Side-chain swaps in a minibinder for a HIT family protein

Target, a HIT family protein from Bacteroidia: MNHDCPFCSPLIEDHVFMETTEMLAVYNISPILPGHSMVIPRRHVESVNDLSENELDQLFRFARIVTKQLITFFKAEGFDWSLQESEAAGQSISHVHLHIIPRKAGDLEQPGDWHSRLQESKKELIDNPLRRKLSKKEISEIVSSLKTFIA

Starting binder, 67 residues: QLSLEELFERLEEAKNDPEAREEFIELLEEIEEDNDYFWSFLVYVFEEDSELYAFLIYLIFRSSKSR

The two are predicted to dock like this:
């Protein structure tokens, strides 16, 4: 059942830079801005309504800690959190994930432009240079740097 | 203050030459003091070359350890 979910695959471990017993912090393979990451529960859960009360609390507590580390490393001024559930909201992977996007004034033409960038990254046309996937070597290097900084 | 394009060229050199790399780390420490300039460069590299972006992330880490 869960073997078709990329967030449940053993390969997700290559993206993990922080973790707890219940949660993973992973670097996004197709980031829209520097430091674009996600917090995901280890358990395959498709809806926030199916998280336990403890899991829900841990998701946001962990996300806050992860966000602080990303802001410090990238010297950002702020962040966006985005959790999109169902196709109607643009969810492409049916496993709860909270996007964390570090922000700096002027990083995009308009502050809200991150939303359209995120929606475009989910399109089938992935030959756009701004939307391409990071290679395994690039991910490994980025994750190693973040892990060591945080440790 | 170097242009973003000039910084990018220095980053490319740093990837291929260990001596240029150590020089770039020192320059990066100066760049990091001007957060607007640092972020402009970070976004520039992020958009231009994913391989150099990953390398820059490594150098940012290296710069933090030199403190």
């Amino acid at each position: 059942m869960n073997h078709d979910c990329p967030f449940c695959s053993p390969l997700i471990e290559d993206h993990v830079f922080m973790e707890t017993t219940e949660m993973l912090a992973v670097y996004n393979i197709s980031p829209i801005l520097p430091g674009h990451s996600m917090v995901i529960p280890r358990r395959h859960v498709e809806s926030v309504n199916d998280l336990s009360e403890n899991e829900l609390d841990q998701l946001f507590r962990f996300a806050r800690i992860v966000t602080k580390q990303l802001i410090t490393f990238f010297k950002a001024e702020g962040f966006d959190w985005s959790l999109q559930e169902s196709e109607a909201a643009g969810q492409s992977i049916s496993h709860v994930h909270l996007h964390i996007i570090p922000r700096k004034a002027g990083d995009l033409e308009q502050p809200g432009d991150w939303h359209s960038r995120l929606q475009e990254s989910k399109k089938e046309l992935i030959d756009n240079p701004l939307r391409r996937k990071l290679s395994k070597k690039e991910i490994s290097e980025i994750v190693s740097s973040l892990k060591t900084f945080i440790a | 203050q170097l242009s973003l394009e000039e910084l990018f060229e220095r980053l490319e050199e740093a990837k291929n030459d260990p001596e240029a790399r150590e020089e770039f780390i020192e320059l990066l420490e100066e760049i990091e003091e001007d957060n607007d300039y640092f972020w402009s460069f970070l976004v520039y590299v992020f958009e231009e070359d994913s391989e150099l972006y990953a390398f820059l992330i490594y150098l940012i880490f290296r710069s933090s350890k030199s403190r």

The site joins a target loop, P31 to G35, to a hydrophobic patch around F73, F74, I142 and F149, with charged residues such as K104, R117 and E138 nearby. Binder helix 3 lies along the loop and sets W39 between target P34 and K104. Helix 4 covers the patch. Nothing here is measured in a lab: every structure and every outcome is computed. All swaps are in the binder, and each design is made from the running best, initially the starting sequence.

Design 1 is E32→Y/F38→D/V43→A/F61→Y. What it produces is far weaker predicted binding. The model cannot place this binder reliably, so only the old contacts are informative. E32 and F38 lie against target K75, V43 against P34, and F61 against F73, T148 and F149. Trading a ring for a charge, shortening valine and bringing a hydroxyl to a hydrophobic patch could each cost something.

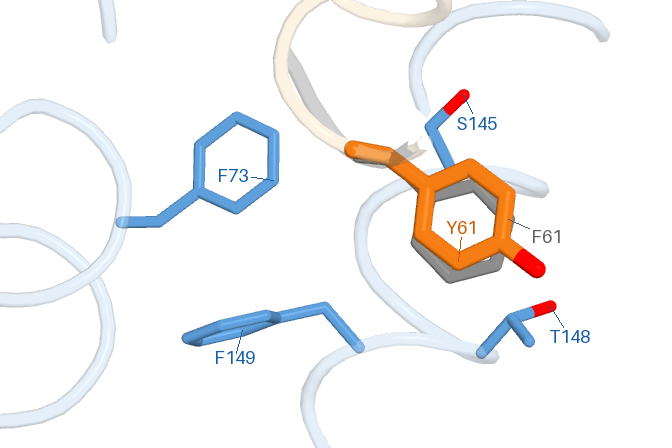
F61→Y laid onto the earlier pose near target F73, T148 and F149, with the old side chain gray, the new one orange and target residues blue. Only one of the repeated predictions is pictured each time, with dashes for its possible hydrogen bonds; a bond that most other predictions lack is treated as absent in the text.

Design 2 is E47→P/Y53→I/I57→F/Y58→R. Against the running best, the computed outcome is strongly negative for binding, again without a dependable pose. Proline cannot keep the salt bridge from E47 to target R117 and may distort helix 3. Isoleucine cannot make the hydrogen bonds from Y53 to target Y27 and the G35 backbone. A ring at 57 might crowd target F73, F74 and I142. Y58 has little contact to lose.

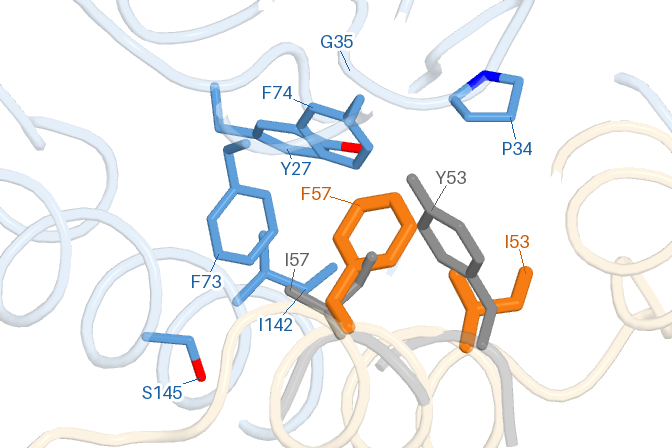
Y53→I and I57→F laid onto the earlier pose near target Y27, P34, F73, F74 and I142.

Design 3, F46→S/E47→K/Y53→F/S64→Q, is expected to weaken binding greatly. F46 covers target P31 through P34, whereas serine only grazes P34. Lysine at 47 gives up the R117 salt bridge, F53 keeps its packing but loses its hydrogen bonds, and Q64 stays on target F149. Binder N35 and W39 also lose hydrogen bonds to the target backbone. The uncovered loop and the reversed charge are plausible causes.

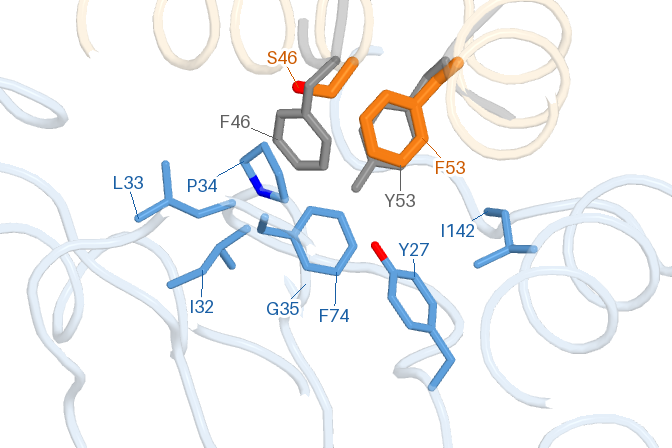
Y53→F and F46→S near target Y27, I32, L33, P34 and I142.

Design 4 is F46→Q/E51→S/F61→A. It yields tighter predicted binding and becomes the running best. Q46 covers less of the loop than phenylalanine but still rests on target P34. S51 keeps the hydrogen bond to target E138, which comes from the binder backbone, while removing a negative charge near that glutamate. A61 holds F73 and trades T148 and F149 for S145, perhaps letting helix 4 sit more comfortably. Credit cannot be divided among these swaps. The backbone hydrogen bonds lost in design 3 disappear here too, so they seem dispensable.

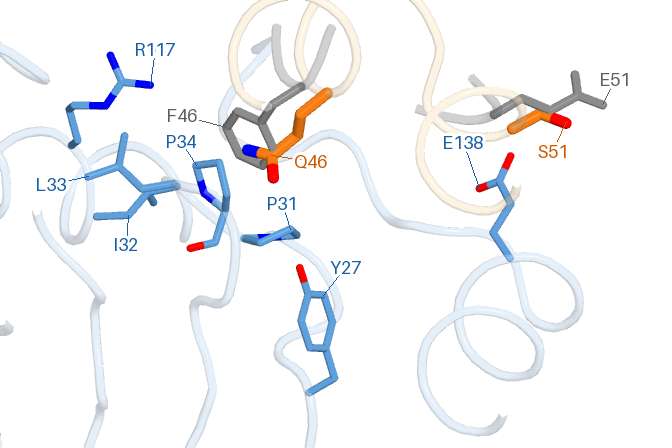
F46→Q and E51→S near target P31, L33, P34 and E138.

Design 5 is N35→G/Y53→F/I60→A. Its computed outcome is about flat for binding, and the running best stays. G35 largely lets go of target K75, while A60 still reaches F73. F53 loses the hydrogen bond to target Y27 but packs on P34 as well as I142, and binder Q46 gains a hydrogen bond to the P31 backbone. The ring at 53 appears to matter more than its hydroxyl.

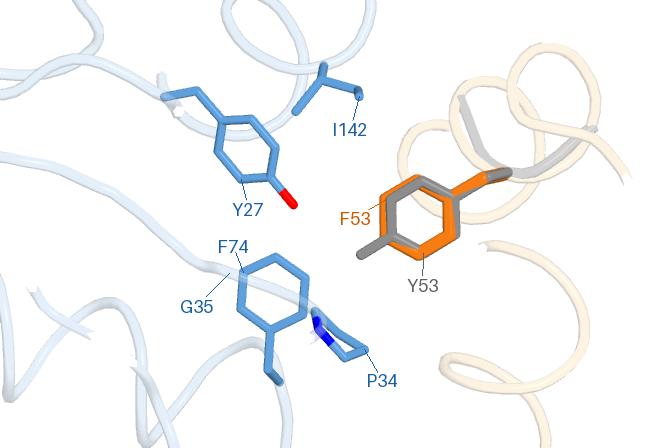
Y53→F near target Y27, P34 and I142.

Design 6, N35→P/W39→F/L42→Y, is expected to bind far more weakly. Proline loosens the contact with target K75. The smaller ring at 39 keeps P34, A76 and K104 but no longer reaches P102, R103 or D107. Y42 retains the leucine's contacts with target P34 and F74 and adds a hydrogen bond to the F73 backbone. That bond does not rescue the design, which may suffer from extra bulk at 42 or altered backbone geometry at 35.

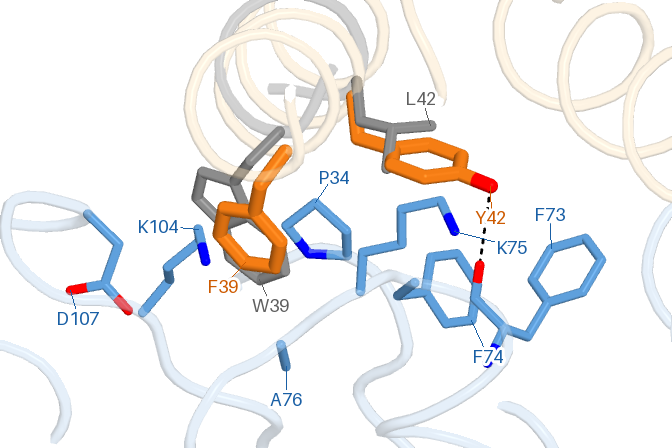
W39→F and L42→Y near target P34, F73, F74, K104 and D107.

Design 7 is I31→V/E32→M/V43→Q/Y58→K. The predicted result is tighter binding, and all four swaps are carried into the new running best. Where V43 touches only target P34, glutamine also reaches L33 and D107 and hydrogen-bonds to the D107 backbone. Y58 merely brushes target S145, but lysine packs against E141, whose charge complements its own. M32 stays on K75, and position 31 has no lasting target contact either way. Q43 and K58 are the likeliest contributors, though neither is tested alone.

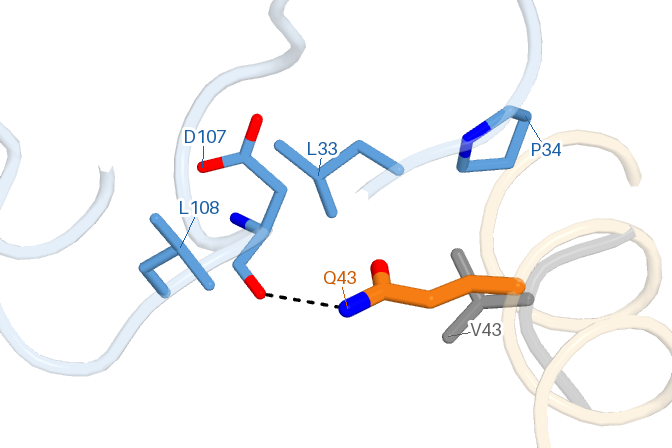
V43→Q near target L33, P34 and D107.

Design 8 is E47→D/A61→M/S64→V/K65→P. Compared with the running best, it computes as strongly negative for binding. The shorter aspartate no longer reaches target R117. M61 extends to T148 and F149, but positions 64 and 65 lose their own contacts with F149 and T148, and binder A54 and K58 leave E141. Bulk at 61 and a helix-breaking proline may be shifting helix 4.

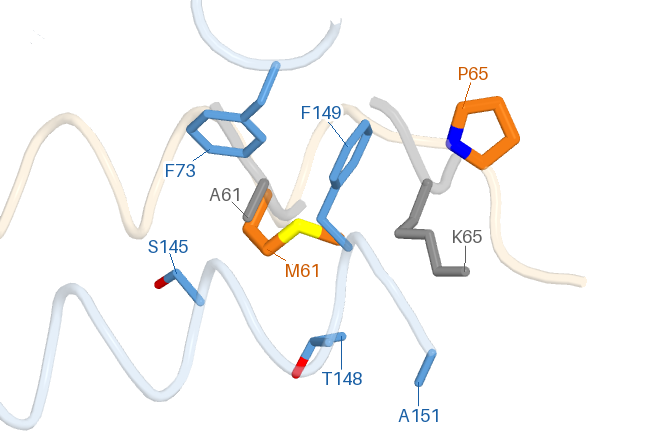
A61→M and K65→P near target F73, S145, T148 and F149.

Design 9, L42→I/Q46→R/A54→K/I60→V, is expected to weaken binding sharply, and no reliable pose emerges. A54 sits against target E138, E141 and I142. Lysine would suit those charges but may not fit in a space filled by a methyl group. Arginine also brings a charge to the nonpolar P31, L33 and P34, and the swaps at 42 and 60 reshape the packing on F74 and F73.

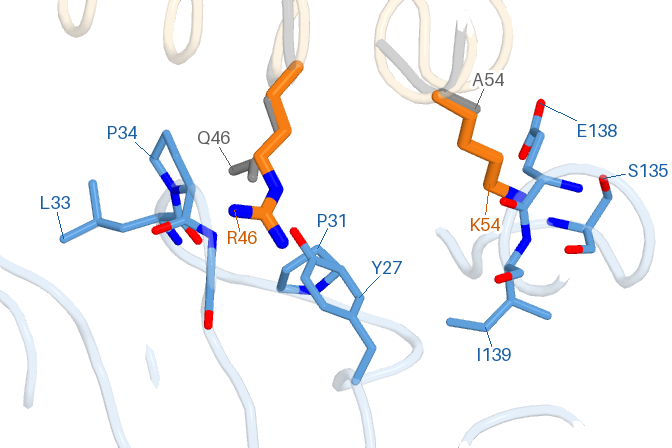
Q46→R and A54→K laid onto the earlier pose near target P31, L33, P34 and E138.

Design 10 is S50→G/Y53→F/S64→Q. It leaves predicted binding essentially unaltered and is not kept. Glycine loses the hydrogen bond to target E138, though binder S51 now packs there. F53 again exchanges the Y27 bond for contact with P34. Q64 keeps F149 and gains a hydrogen bond to the F73 backbone. The salt bridge from binder E47 to R117 also disappears, so it is apparently not indispensable. Gains and losses may be cancelling.

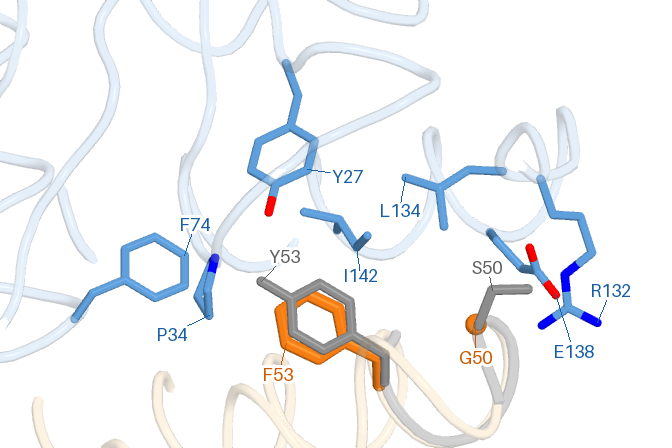
Y53→F and S50→G near target Y27, P34, E138 and I142.

Design 11 is L42→V/I60→L/K65→A. The computed outcome for binding is heavily negative. Valine keeps target P34 but falls short of F74, L60 stays on F73, and alanine at 65 loses T148. The contact changes look modest for so large a drop. One reading is that leucine at 42 is the right shape to bridge the loop and the aromatic patch.

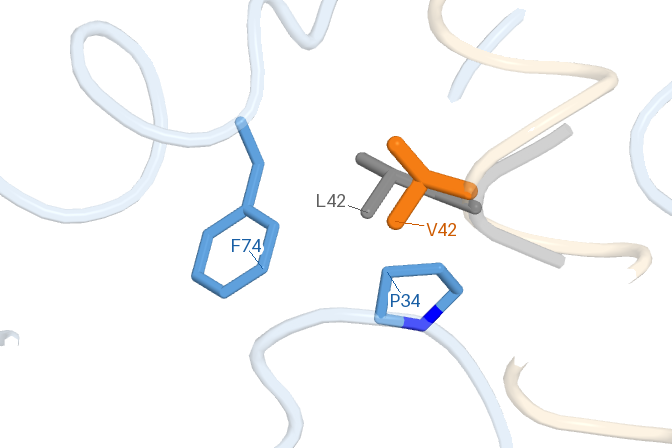
L42→V near target P34 and F74.

Design 12, E47→D/I57→K/I60→M/A61→L, is expected to bind much more weakly, and its placement is uncertain. I57 nestles among target F73, F74 and I142, where a lysine's charge would have no obvious partner. The swaps at 60 and 61 alter the same face of helix 4, and the acid at 47 is shortened again, so the cause may be shared.

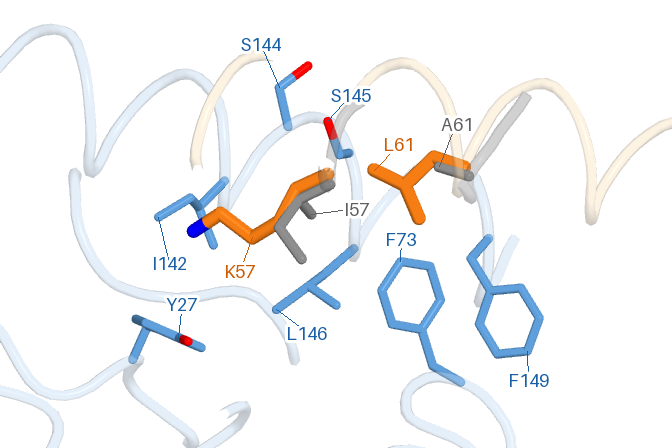
I57→K and A61→L laid onto the earlier pose near target F73, I142, S145 and F149.

Design 13 is S50→G/Y53→F/I57→V. What it produces is about the same predicted binding, so the running best stands. G50 and F53 give up their hydrogen bonds as in design 10. Valine loses target F74 but holds F73 and I142, suggesting that position 57 can be a little smaller if it remains aliphatic.

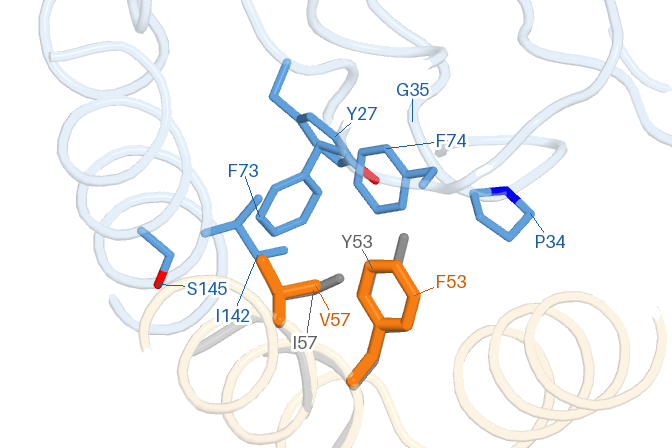
Y53→F and I57→V near target Y27, F73, F74 and I142.

Design 14 is F38→M/W39→Q/A61→V/K65→V. Set against the running best, its computed binding is far poorer. W39 spans target P34, F74, A76, P102, R103, K104 and D107, of which glutamine keeps only K104. M38 loses F74. V61 adds T148 as V65 leaves it, and binder A54 and K58 come off E141, as with methionine at 61. Losing the broad ring at 39 is the most visible damage.

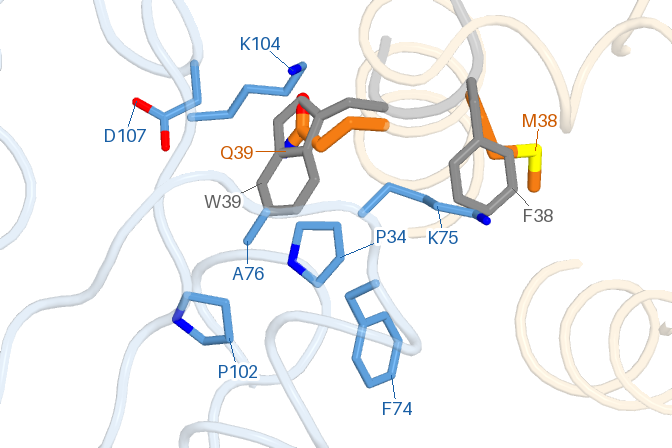
W39→Q and F38→M near target P34, F74, K75, K104 and D107.

Design 15, L42→M/A54→L/A61→L/S64→L, is expected to weaken binding severely and gives no trustworthy pose. In the running best, A54, A61 and S64 lie against the target helix running from E138 to F149. Enlarging them together probably holds the helices apart, however hydrophobic the replacements. Methionine also changes the shape resting on target P34 and F74.

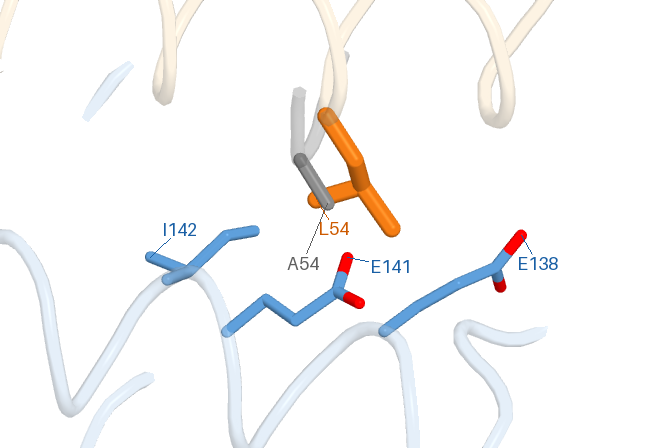
A54→L near target E138, E141 and I142.

Design 16 is M32→Y/A54→N/K65→Y. It brings much weaker predicted binding, with the pose again unresolved. The tyrosines replace flexible chains lying on target K75 and T148. Asparagine, like lysine and leucine before it, enlarges position 54 beside E138 and I142. Charged, nonpolar and polar replacements all accompany a large drop, which points to size, though none is isolated.

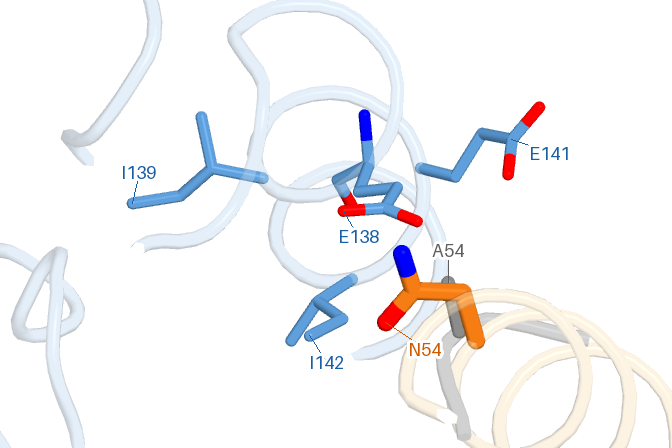
A54→N near target E138, E141 and I142.

Design 17 is Q43→E/Y53→K/A61→V. The computed outcome is strongly negative for binding, and the binder has no convincing placement. Glutamate would set a negative charge by target D107 and lacks the amide that probably donates the hydrogen bond to its backbone. Lysine removes the ring that lies on target I142, and valine again enlarges position 61.

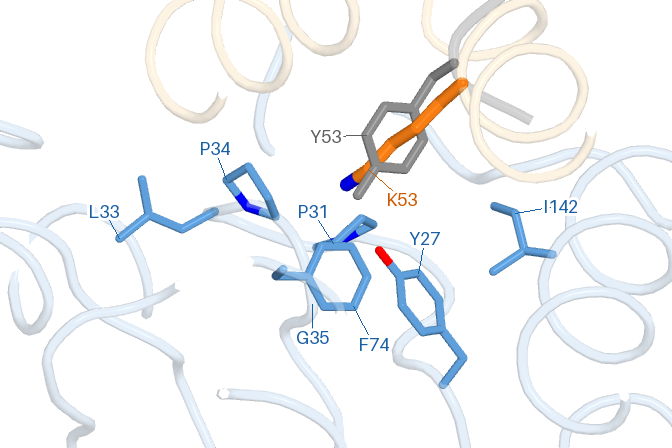
Y53→K laid onto the earlier pose near target Y27, P34, F74 and I142.

Design 18, W39→F/Y53→F/F55→M/I57→L, is expected to leave binding about as is and is not kept. F39 loses target P102, R103 and D107 but holds P34, F74, A76 and K104. L57 keeps the isoleucine's contacts, F53 behaves as before, and position 55 gives up only a glancing touch on E141. Binder K58 leaves E141 but gains a backbone hydrogen bond to S145. Since phenylalanine is tolerated at 39 here, the drop in design 6 more likely involves N35→P or L42→Y.

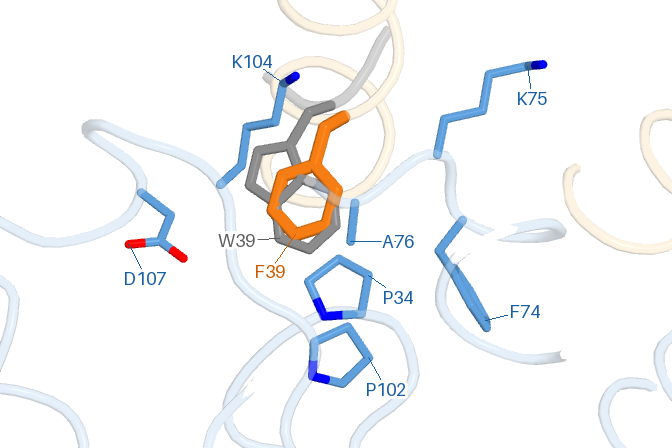
W39→F near target P34, F74, A76, K104 and D107.

The overall best is design 7, which differs from the start by I31→V/E32→M/V43→Q/F46→Q/E51→S/Y58→K/F61→A. It has a confidently modelled interface and is predicted to bind better than the starting binder.

Its sequence: QLSLEELFERLEEAKNDPEAREEFIELLEEVMEDNDYFWSFLQYVQEEDSSLYAFLIKLIARSSKSR

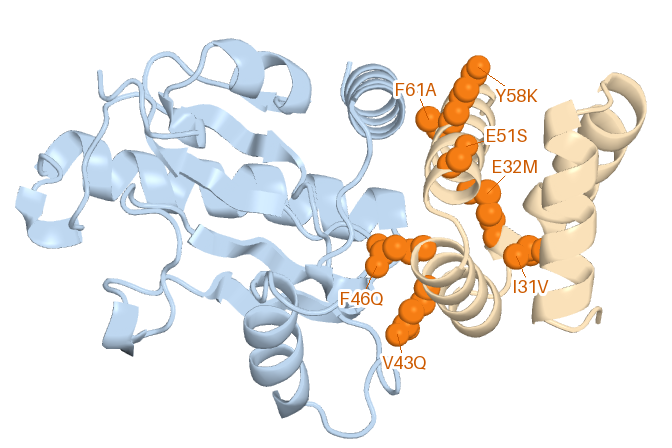
The whole final complex, with the target pale blue, the binder pale orange and side chains that differ from the start as orange spheres.

On binder helix 3, the predictions favor an aromatic ring at 39, tryptophan or phenylalanine, between target P34 and K104, and leucine at 42 across P34 and F74. They favor glutamines at 43 and 46 along the target loop, with Q43 reaching the D107 backbone. Glutamate is the safest choice at 47, facing R117, although its salt bridge can lapse without a predicted penalty.

On helix 4, they favor tyrosine or phenylalanine at 53 against target I142, and isoleucine, leucine or valine at 57 against F73 and I142. Alanine suits 54 and 61, where the binder lies close to the target helix. Serine at 51 and lysines at 58 and 65 fit the target surface at E138, E141 and T148 respectively. The side-chain hydrogen bonds at 50 and 53 appear optional.

The predictions discourage larger side chains at 54 and 61, replacing L42, losing the ring at 39 or 53, a charge at 57, an acid at 43, and prolines in the contacting helices. Because every design changes several residues, these preferences are inferred from combinations, and whether any of these binders really binds is unknown.